User: The target is small ribosomal subunit protein uS8 from the Parcubacteria group: MYGDMLARIRNGLMRKLTRVKVPYSAADLAILEALVKYGYITQVVRKGRGVKRIIDIELKYGEDGAPAVTMIKLISKPSRRVYAGYRDIKRSRQGYGRYILSTPQGIKSDSEVRREKIGGEMLFEIW

The starting antibody Fv, with each chain numbered sequentially, is: VH: QITLKESGPTLVKPTQTLTLTCTFSGFSLSTSIVKVSWIRQPPGKALEWLASIYSKDEKSYNPSLKSRLTVTKDTSKNQVVLTMTNMDPVDTATYYCARNLDRFFSYWGQGTLVTVSS VL: DIQMTQSPSSLSTSVGDRVTITCRASQDIHINLAWYQQKPGKAPKLLIYDASKLRSGVASRFSGSGSGTDFTFTISSLQPEDVATYFCQQGLSRPSTFGQGTKLEIK

This is the structural model for those sequences.
């Protein structure tokens, strides 16, 4: 499910869109709020009612117009879930990228899980 | 070259409504991924964000002032207008308009001092 | 609202000295922080965004670091033209909020 949301973000950035919309999902919203916090997207806003609820995502670009996200690489898939302990997580892109994990304490980055000494499911890499 | 300039009254009486206009050039709110924001600075105090308006019709307001603020745009004139009702001497400040870089403010107008005195 | 607290409120140093200013957020803002320079009677100038990214055209003696709640702004070697007030600003949560400023002077 979050794979489709991430694909919409990538496609929107390639097309230089200001915003993209995805169906509401509490799980996707938690990931998106983490991406806001880490500086990969500008803002998310819930819109609509009931089953027609959406998440409206404001995409982020640098001053030169380059997208804040260069690439997203899925790690866990429905057919194969990937889990890691906090000691097993390597640095993404020698430190300039991030692994995004689902943990018992919510969506966390590789640096946060290392600092907090918690493990989780590795969802994707983003840089 | 991106520029912004604030215009409007410099003296307002308490309870009156302030209307400020930001006129900008070098970009357009109709065709770009930009926002224009209003920020104020009381003399000797910290900056305070007031409102933002996006190239599409999204607007946002500081919750503490929301009932008093309205922001609108006129894309044909490259203008954004701030209206603030029920002015009080504590609202005396320099008012800036700015173009955002994401959630930060990359280009600023020179500012206009608005004094509210009884 | 997220409160931004700067330290010190003012400082006076010599040309060539290393200057360090800190900013603390009342809650976790990860890297969503900017630093501004403001000279008397002028609008703020954005120097650093996303905690550590130097804006194009800003001198390399300026730098920023930190994440979460504790952030540091550094001038590696103070120049006469750096006399100003410096502010931090969080960009994570609405309303966006600013620190009270640090007035920097030369002895």
């Amino acid at each position: 499910m979050y794979g489709d949301m991430l694909a919409r973000i990538r496609n929107g950035l390639m097309r230089k869109l200001t915003r993209v919309k995805v169906p509401y999902s509490a799980a996707d919203l938690a990931i998106l709020e983490a991406l806001v916090k880490y500086g990969y997207i500008t803002q998310v806003v819930r819109k609509g009612r009931g089953v027609k609820r959406i998440i409206d995502i404001e995409l982020k670009y640098g001053e030169d117009g380059a997208p804040a996200v260069t690439m997203i690489k899925l790690i866990s898939k429905p057919s194969r879930r990937v889990y890691a302990g906090y000691r097993d997580i390597k640095r993404s892109r020698q430190g300039y990228g991030r692994y995004i994990l689902s943990t018992p304490q919510g969506i966390k980055s590789d640096s946060e899980v290392r600092r907090e000494k918690i493990g989780g499911e590795m969802l994707f890499e983003i840089w | 070259q991106i520029t912004l300039k604030e215009s409007g009254p410099t003296l307002v009486k308490p309870t009156q409504t302030l209307t400020l206009t930001c006129t900008f050039s070098g970009f357009s709110l109709s065709t770009s991924i930009v926002k224009v924001s209003w920020i104020r600075q009381p003399p000797g105090k910290a900056l305070e964000w007031l409102a933002s308006i996006y190239s599409k019709d999204e607007k946002s307001y500081n919750p503490s002032l929301k009932s008093r603020l309205t922001v609108t745009k006129d894309t044909s004139k490259n203008q954004v207008v701030l209206t603030m009702t029920n002015m009080d001497p504590v609202d005396t400040a320099t008012y800036y308009c700015a173009r955002n870089l994401d959630r930060f403010f990359s280009y600023w107008g020179q500012g206009t001092l608005v004094t509210v005195s009884s | 609202d997220i409160q931004m607290t700067q330290s010190p409120s003012s400082l006076s140093t010599s040309v060539g000295d290393r200057v360090t200013i800190t900013c603390r957020a009342s809650q976790d803002i990860h890297i969503n922080l900017a630093w501004y320079q403001q000279k008397p009677g002028k609008a703020p100038k954005l120097l650093i965004y996303d905690a550590s990214k130097l804006r194009s055209g800003v001198a390399s003696r300026f730098s920023g670091s930190g994440s979460g709640t504790d952030f540091t702004f550094t001038i590696s070697s103070l120049q006469p033209e750096d006399v100003a007030t410096y502010f931090c600003q969080q960009g994570l949560s609405r309303p966006s909020t600013f620190g009270q400023g640090t007035k920097l002077e030369i002895k």

Advisor: Every structure and outcome here is a prediction, not a measurement.

User: Does heavy Ser32Pro with heavy Asp102Asn enhance binding?

Advisor: Yes, predicted binding improves greatly, making this the running best. Heavy Ser32 only grazes target Thr18, whereas proline rests against target Lys16. Heavy Asn102 trades aspartate's salt bridge to target Lys60 and hydrogen bond to target Thr42 for a hydrogen bond to the target's Tyr61 backbone. An amide can donate hydrogen bonds, which may help, but either substitution could drive the gain.

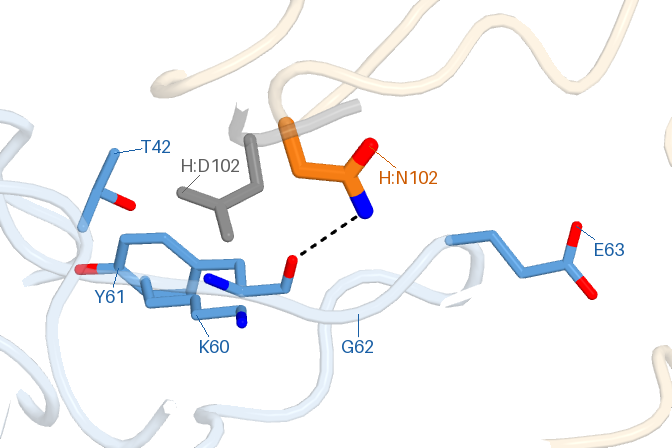
Heavy Asp102Asn near target Thr42, Lys60 and Tyr61, with the old side chain gray, the new orange and the target blue. In every panel, a dashed line is a polar contact in that particular model; the discussion ignores those that don't recur across predictions.

User: Should I expect heavy Ile33Phe with heavy Asn102Leu to boost binding?

Advisor: No, expect a steep decline. In the running best, heavy Ile33 sits against target Lys16 and Tyr61. Phenylalanine may crowd that spot, and leucine's side chain cannot keep asparagine's hydrogen bond, but this design has no reliable modelled placement to confirm either idea.

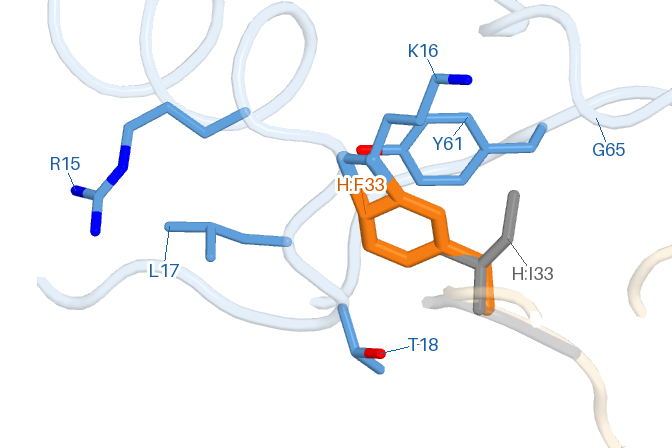
Heavy Ile33Phe near target Lys16, Thr18 and Tyr61.

User: How do heavy Tyr54His and heavy Asn102Tyr affect recognition?

Advisor: Predicted recognition looks essentially the same, so neither is kept. Heavy His54 meets target Thr18 more fully than tyrosine does. Heavy Tyr102 gives up the backbone hydrogen bond but lies against target Lys60 and Tyr61, so packing may compensate.

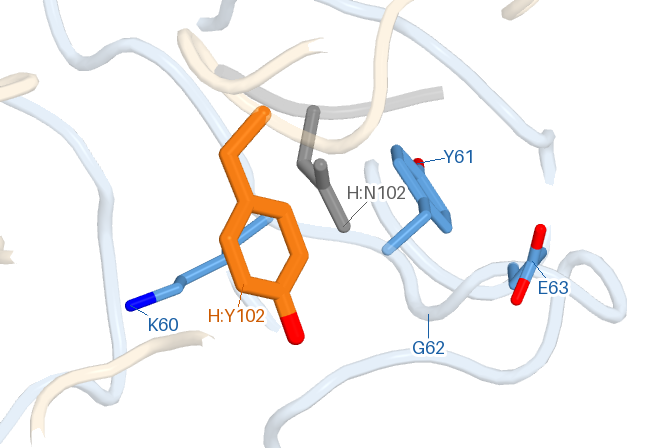
Heavy Asn102Tyr near target Lys60 and Tyr61.

User: Would you expect heavy Leu101Asn with heavy Asn102Leu to loosen the binder's hold?

Advisor: Yes, the predicted hold loosens sharply. The swap removes the leucine touching target Glu63 and the amide bonded to target Tyr61. The order of nonpolar and polar side chains in CDR-H3 may matter, though the new contacts are too uncertain to describe.

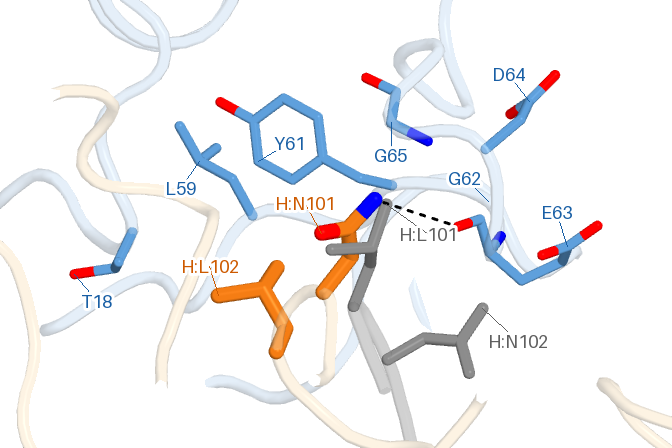
Heavy Leu101Asn and Asn102Leu near target Tyr61, Gly62 and Glu63.

User: Does heavy Tyr54Leu with light Asp50Trp enhance binding?

Advisor: No, it greatly reduces predicted binding. Heavy Tyr54 only brushes target Thr18, but light Asp50 forms a salt bridge with target Lys60. Replacing that charge with a bulky ring is the likelier cause, although no dependable bound structure emerges.

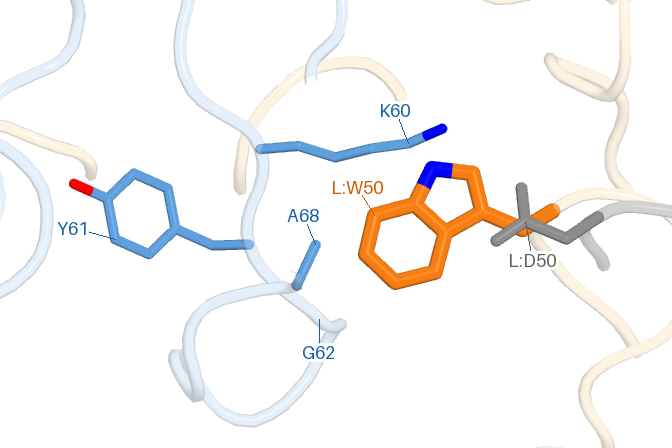
Light Asp50Trp near target Lys60 and Tyr61.

User: Should I expect a boost from light Ser52Thr with light Leu92Arg?

Advisor: Yes, a boost is predicted, and both enter the running best. Light Leu92 skims target Val36, Thr42 and Gln43, while the longer, polar arginine hydrogen-bonds to that glutamine. Light position 52 makes no lasting contact either way, so arginine probably matters more. Heavy Leu101 meanwhile loses contact with target Glu63.

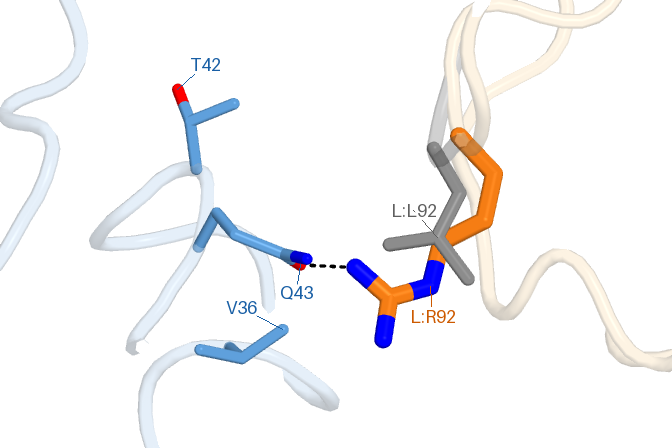
Light Leu92Arg near target Val36, Thr42 and Gln43.

User: What do heavy Pro32Asp and light Arg92Thr do to recognition?

Advisor: Predicted recognition suffers badly. Heavy Asp32 loses proline's contact with target Lys16 and forms no steady salt bridge in return. Light Thr92 hardly reaches target Gln43, apparently being too short to keep the hydrogen bond.

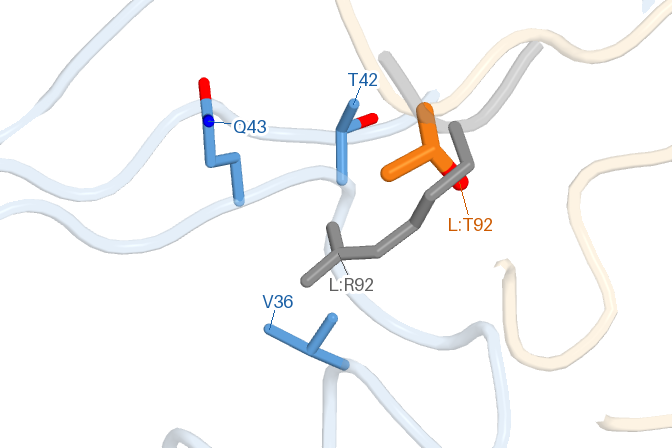
Light Arg92Thr near target Val36, Thr42 and Gln43.

User: Would heavy Asn102Val with light Arg92Ser loosen the hold?

Advisor: Yes, the modelled hold is far looser. The residues that hydrogen-bond to target Tyr61 and Gln43 are both replaced. Valine is nonpolar and serine is short, so both bonds may be lost, but the design cannot be placed with confidence.

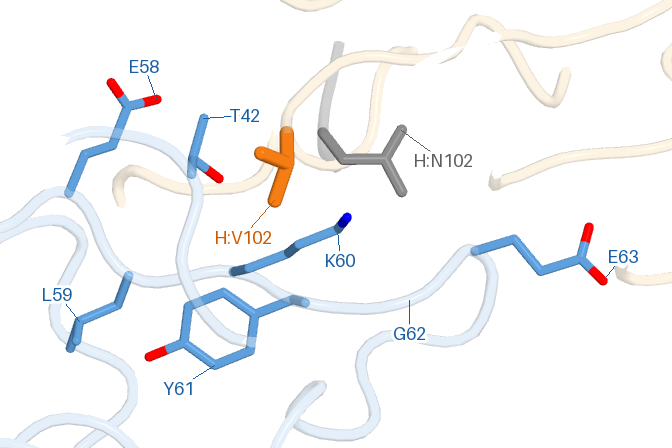
Heavy Asn102Val, overlaid on the earlier design's pose, near target Thr42, Lys60 and Tyr61.

User: Does heavy Pro32Gln with heavy Glu58Asp enhance binding?

Advisor: No, predicted binding is about unaltered, and the running best stays. Heavy Gln32 loses the contact with target Lys16, while heavy Asp58, still acidic, keeps the salt bridge to target Arg19 and adds packing there. A salt bridge gained between heavy Lys35 and target Glu58 may help offset the loss.

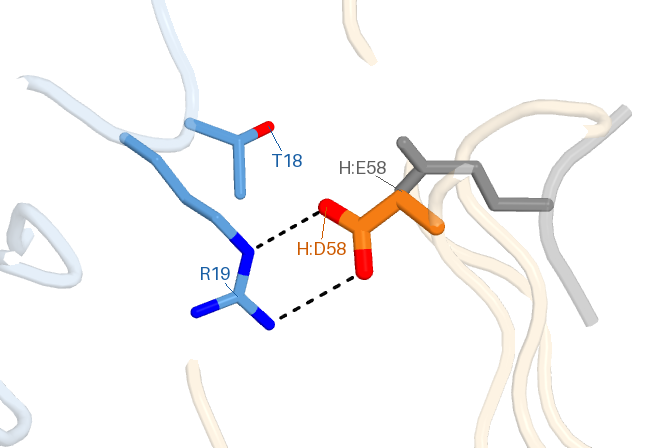
Heavy Glu58Asp near target Thr18 and Arg19.

User: Should I expect light His30Ala with light Arg55Glu to boost binding?

Advisor: No, expect a large decline. Light His30 covers target Val36 and Lys37, whereas alanine reaches only the lysine. Light Arg55 forms a salt bridge with target Glu63, and glutamate puts a like charge there instead. Repulsion and lost packing plausibly both contribute.

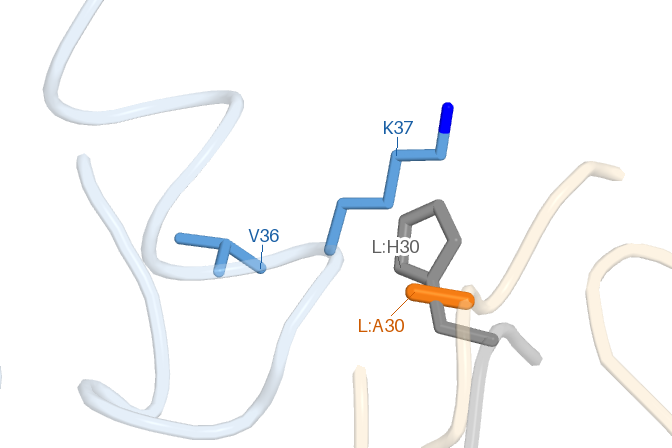
Light His30Ala near target Val36 and Lys37.

User: How does recognition respond to heavy Ser106Ala with light Thr52Ser?

Advisor: Predicted recognition improves, and this becomes the running best. Heavy Ser106 only grazes target Glu63, and neither alanine nor the restored light Ser52 contacts the target steadily, so their own contacts do not explain it. The effect may be indirect: heavy Lys35 gains a salt bridge to target Glu58, while target Thr18 gains packing from heavy Tyr54 and a hydrogen bond from heavy Glu58.

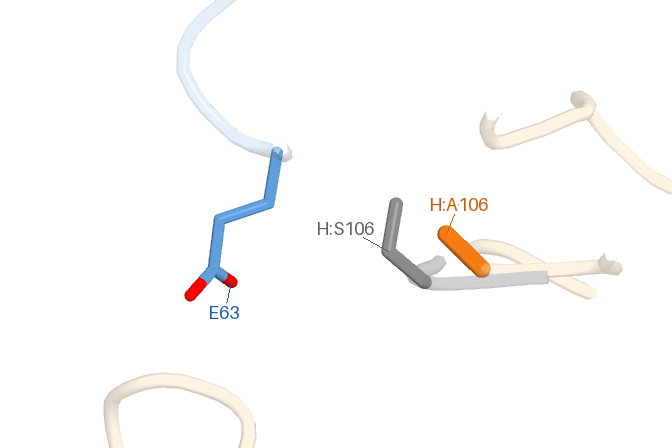
Heavy Ser106Ala near target Glu63.

User: Would you expect heavy Arg103Leu with light Arg92Tyr to loosen the hold?

Advisor: Yes, it is predicted to loosen greatly. Heavy Leu103 touches target Thr42 and Gln43 but lacks arginine's salt bridge to target Glu58. Light Tyr92 leans on target Val36 and now bonds to target Gln43 through its own backbone. The added packing does not seem to repay the polar side-chain contacts lost.

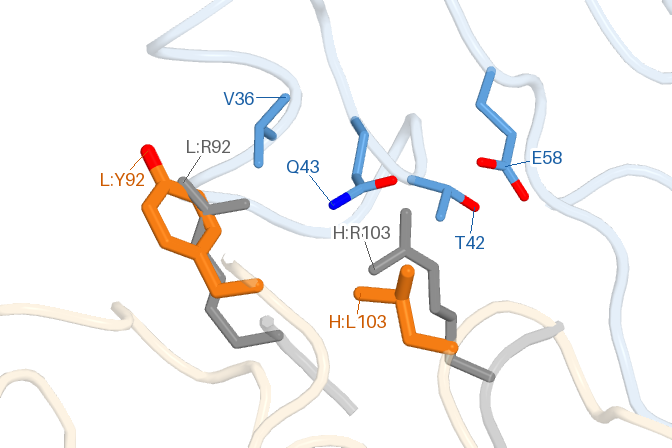
Heavy Arg103Leu and light Arg92Tyr near target Val36, Thr42, Gln43 and Glu58.

User: Does heavy Tyr54Phe with light Arg92Gln enhance binding?

Advisor: No, it reduces predicted binding. Heavy Phe54 keeps the ring against target Thr18, while light Gln92 replaces arginine's side-chain bond to target Gln43 with a backbone one. That points to arginine's reach or charge, though the missing tyrosine hydroxyl could also count.

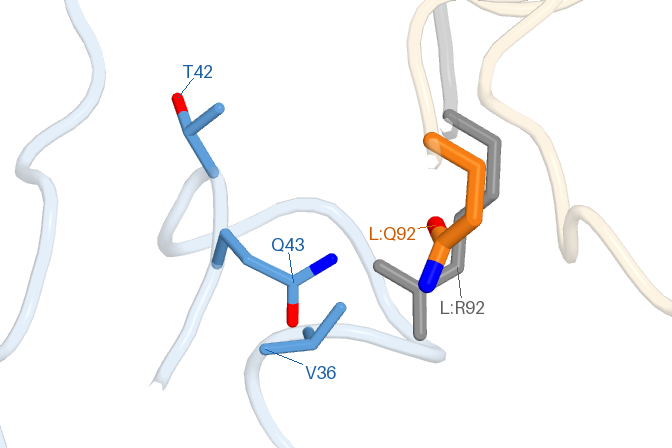
Light Arg92Gln near target Val36, Thr42 and Gln43.

User: Should I expect a boost from light His30Tyr with light Arg94Phe?

Advisor: No, expect little change, so neither is kept. Light Tyr30 covers target Val36 and Lys37 as histidine does, suggesting that either ring suits this helix. Light Arg94 scarcely meets target Glu58, so phenylalanine's lack of contact probably costs little.

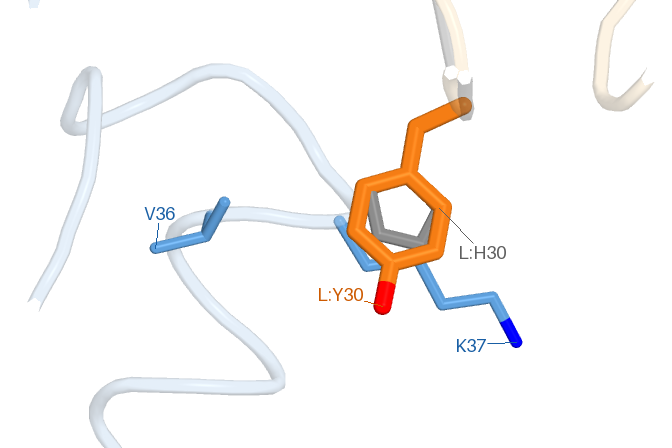
Light His30Tyr near target Val36 and Lys37.

User: What is the effect of heavy Arg103Thr with light Arg94Asn on recognition?

Advisor: Modelled recognition looks essentially the same, and the running best stands. Heavy Thr103 loses the salt bridge to target Glu58 and most contact with target Thr42, while light Asn94 makes no steady contact. Heavy Tyr54 picks up a hydrogen bond to target Glu58, and heavy Asn102 switches its bond from target Tyr61 to Thr42. This rearrangement may compensate, even though heavy Pro32 leaves target Lys16.

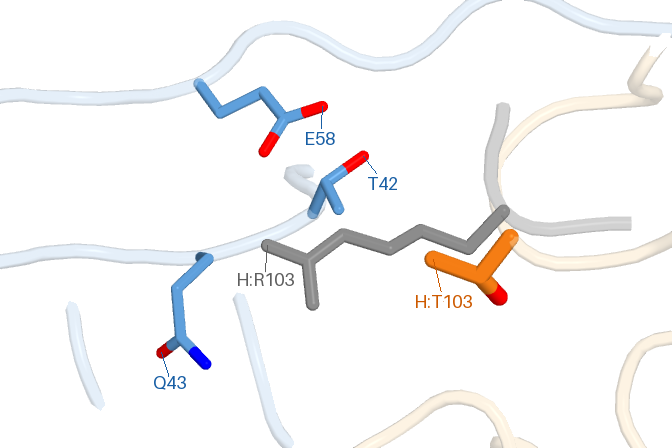
Heavy Arg103Thr near target Thr42, Gln43 and Glu58.

User: Would heavy Pro32Asp with light Ser56Lys loosen the hold?

Advisor: Yes, the predicted hold loosens. Light Lys56 keeps serine's backbone hydrogen bond to target Glu63 and adds packing. However, heavy Asp32 loses target Lys16, heavy Ile33 loses target Tyr61, and light Arg94 comes near the like charge of target Arg19. Both designs with heavy Asp32 fare worse, making it the suspect, though neither isolates it.

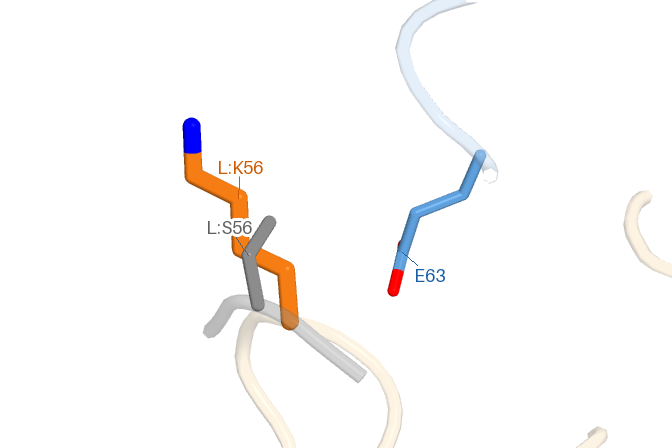
Light Ser56Lys near target Glu63.

User: Which design is best overall?

Advisor: It carries heavy Ser32Pro, Asp102Asn and Ser106Ala with light Leu92Arg. It is predicted to bind far better than the start, with a confidently modelled interface: VH: QITLKESGPTLVKPTQTLTLTCTFSGFSLSTPIVKVSWIRQPPGKALEWLASIYSKDEKSYNPSLKSRLTVTKDTSKNQVVLTMTNMDPVDTATYYCARNLNRFFAYWGQGTLVTVSS VL: DIQMTQSPSSLSTSVGDRVTITCRASQDIHINLAWYQQKPGKAPKLLIYDASKLRSGVASRFSGSGSGTDFTFTISSLQPEDVATYFCQQGRSRPSTFGQGTKLEIK

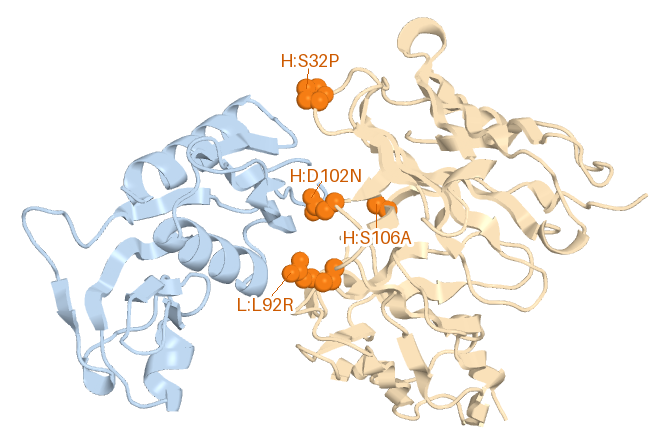
The final complex, with the target pale blue, the binder pale orange and side chains that differ from the start as orange spheres.

User: What does this target want from a binder?

Advisor: The predictions favor complementary charges: light Asp50 for target Lys60, heavy Lys35 for target Glu58, and an acid at heavy 58 for target Arg19. They also favor hydrogen bonds from light Arg92 to target Gln43 and from heavy Asn102 to the target's Tyr61 backbone, although tyrosine seems tolerated at heavy 102.

Packing comes from heavy Pro32 and Ile33 at target Lys16, heavy Leu101 at target Gly62 and Glu63, a ring at heavy 54 against target Thr18, and a ring at light 30 against target Val36 and Lys37. Alanine at heavy 106 may help indirectly, while heavy Arg103 and light Arg94 appear replaceable in some combinations.

The predictions argue against replacing light Arg92, and against leucine or valine at heavy 102, aspartate at heavy 32, bulky rings at heavy 33 or light 50, and an acid at light 55 facing target Glu63. Because the substitutions come in pairs, each single-position preference remains an inference.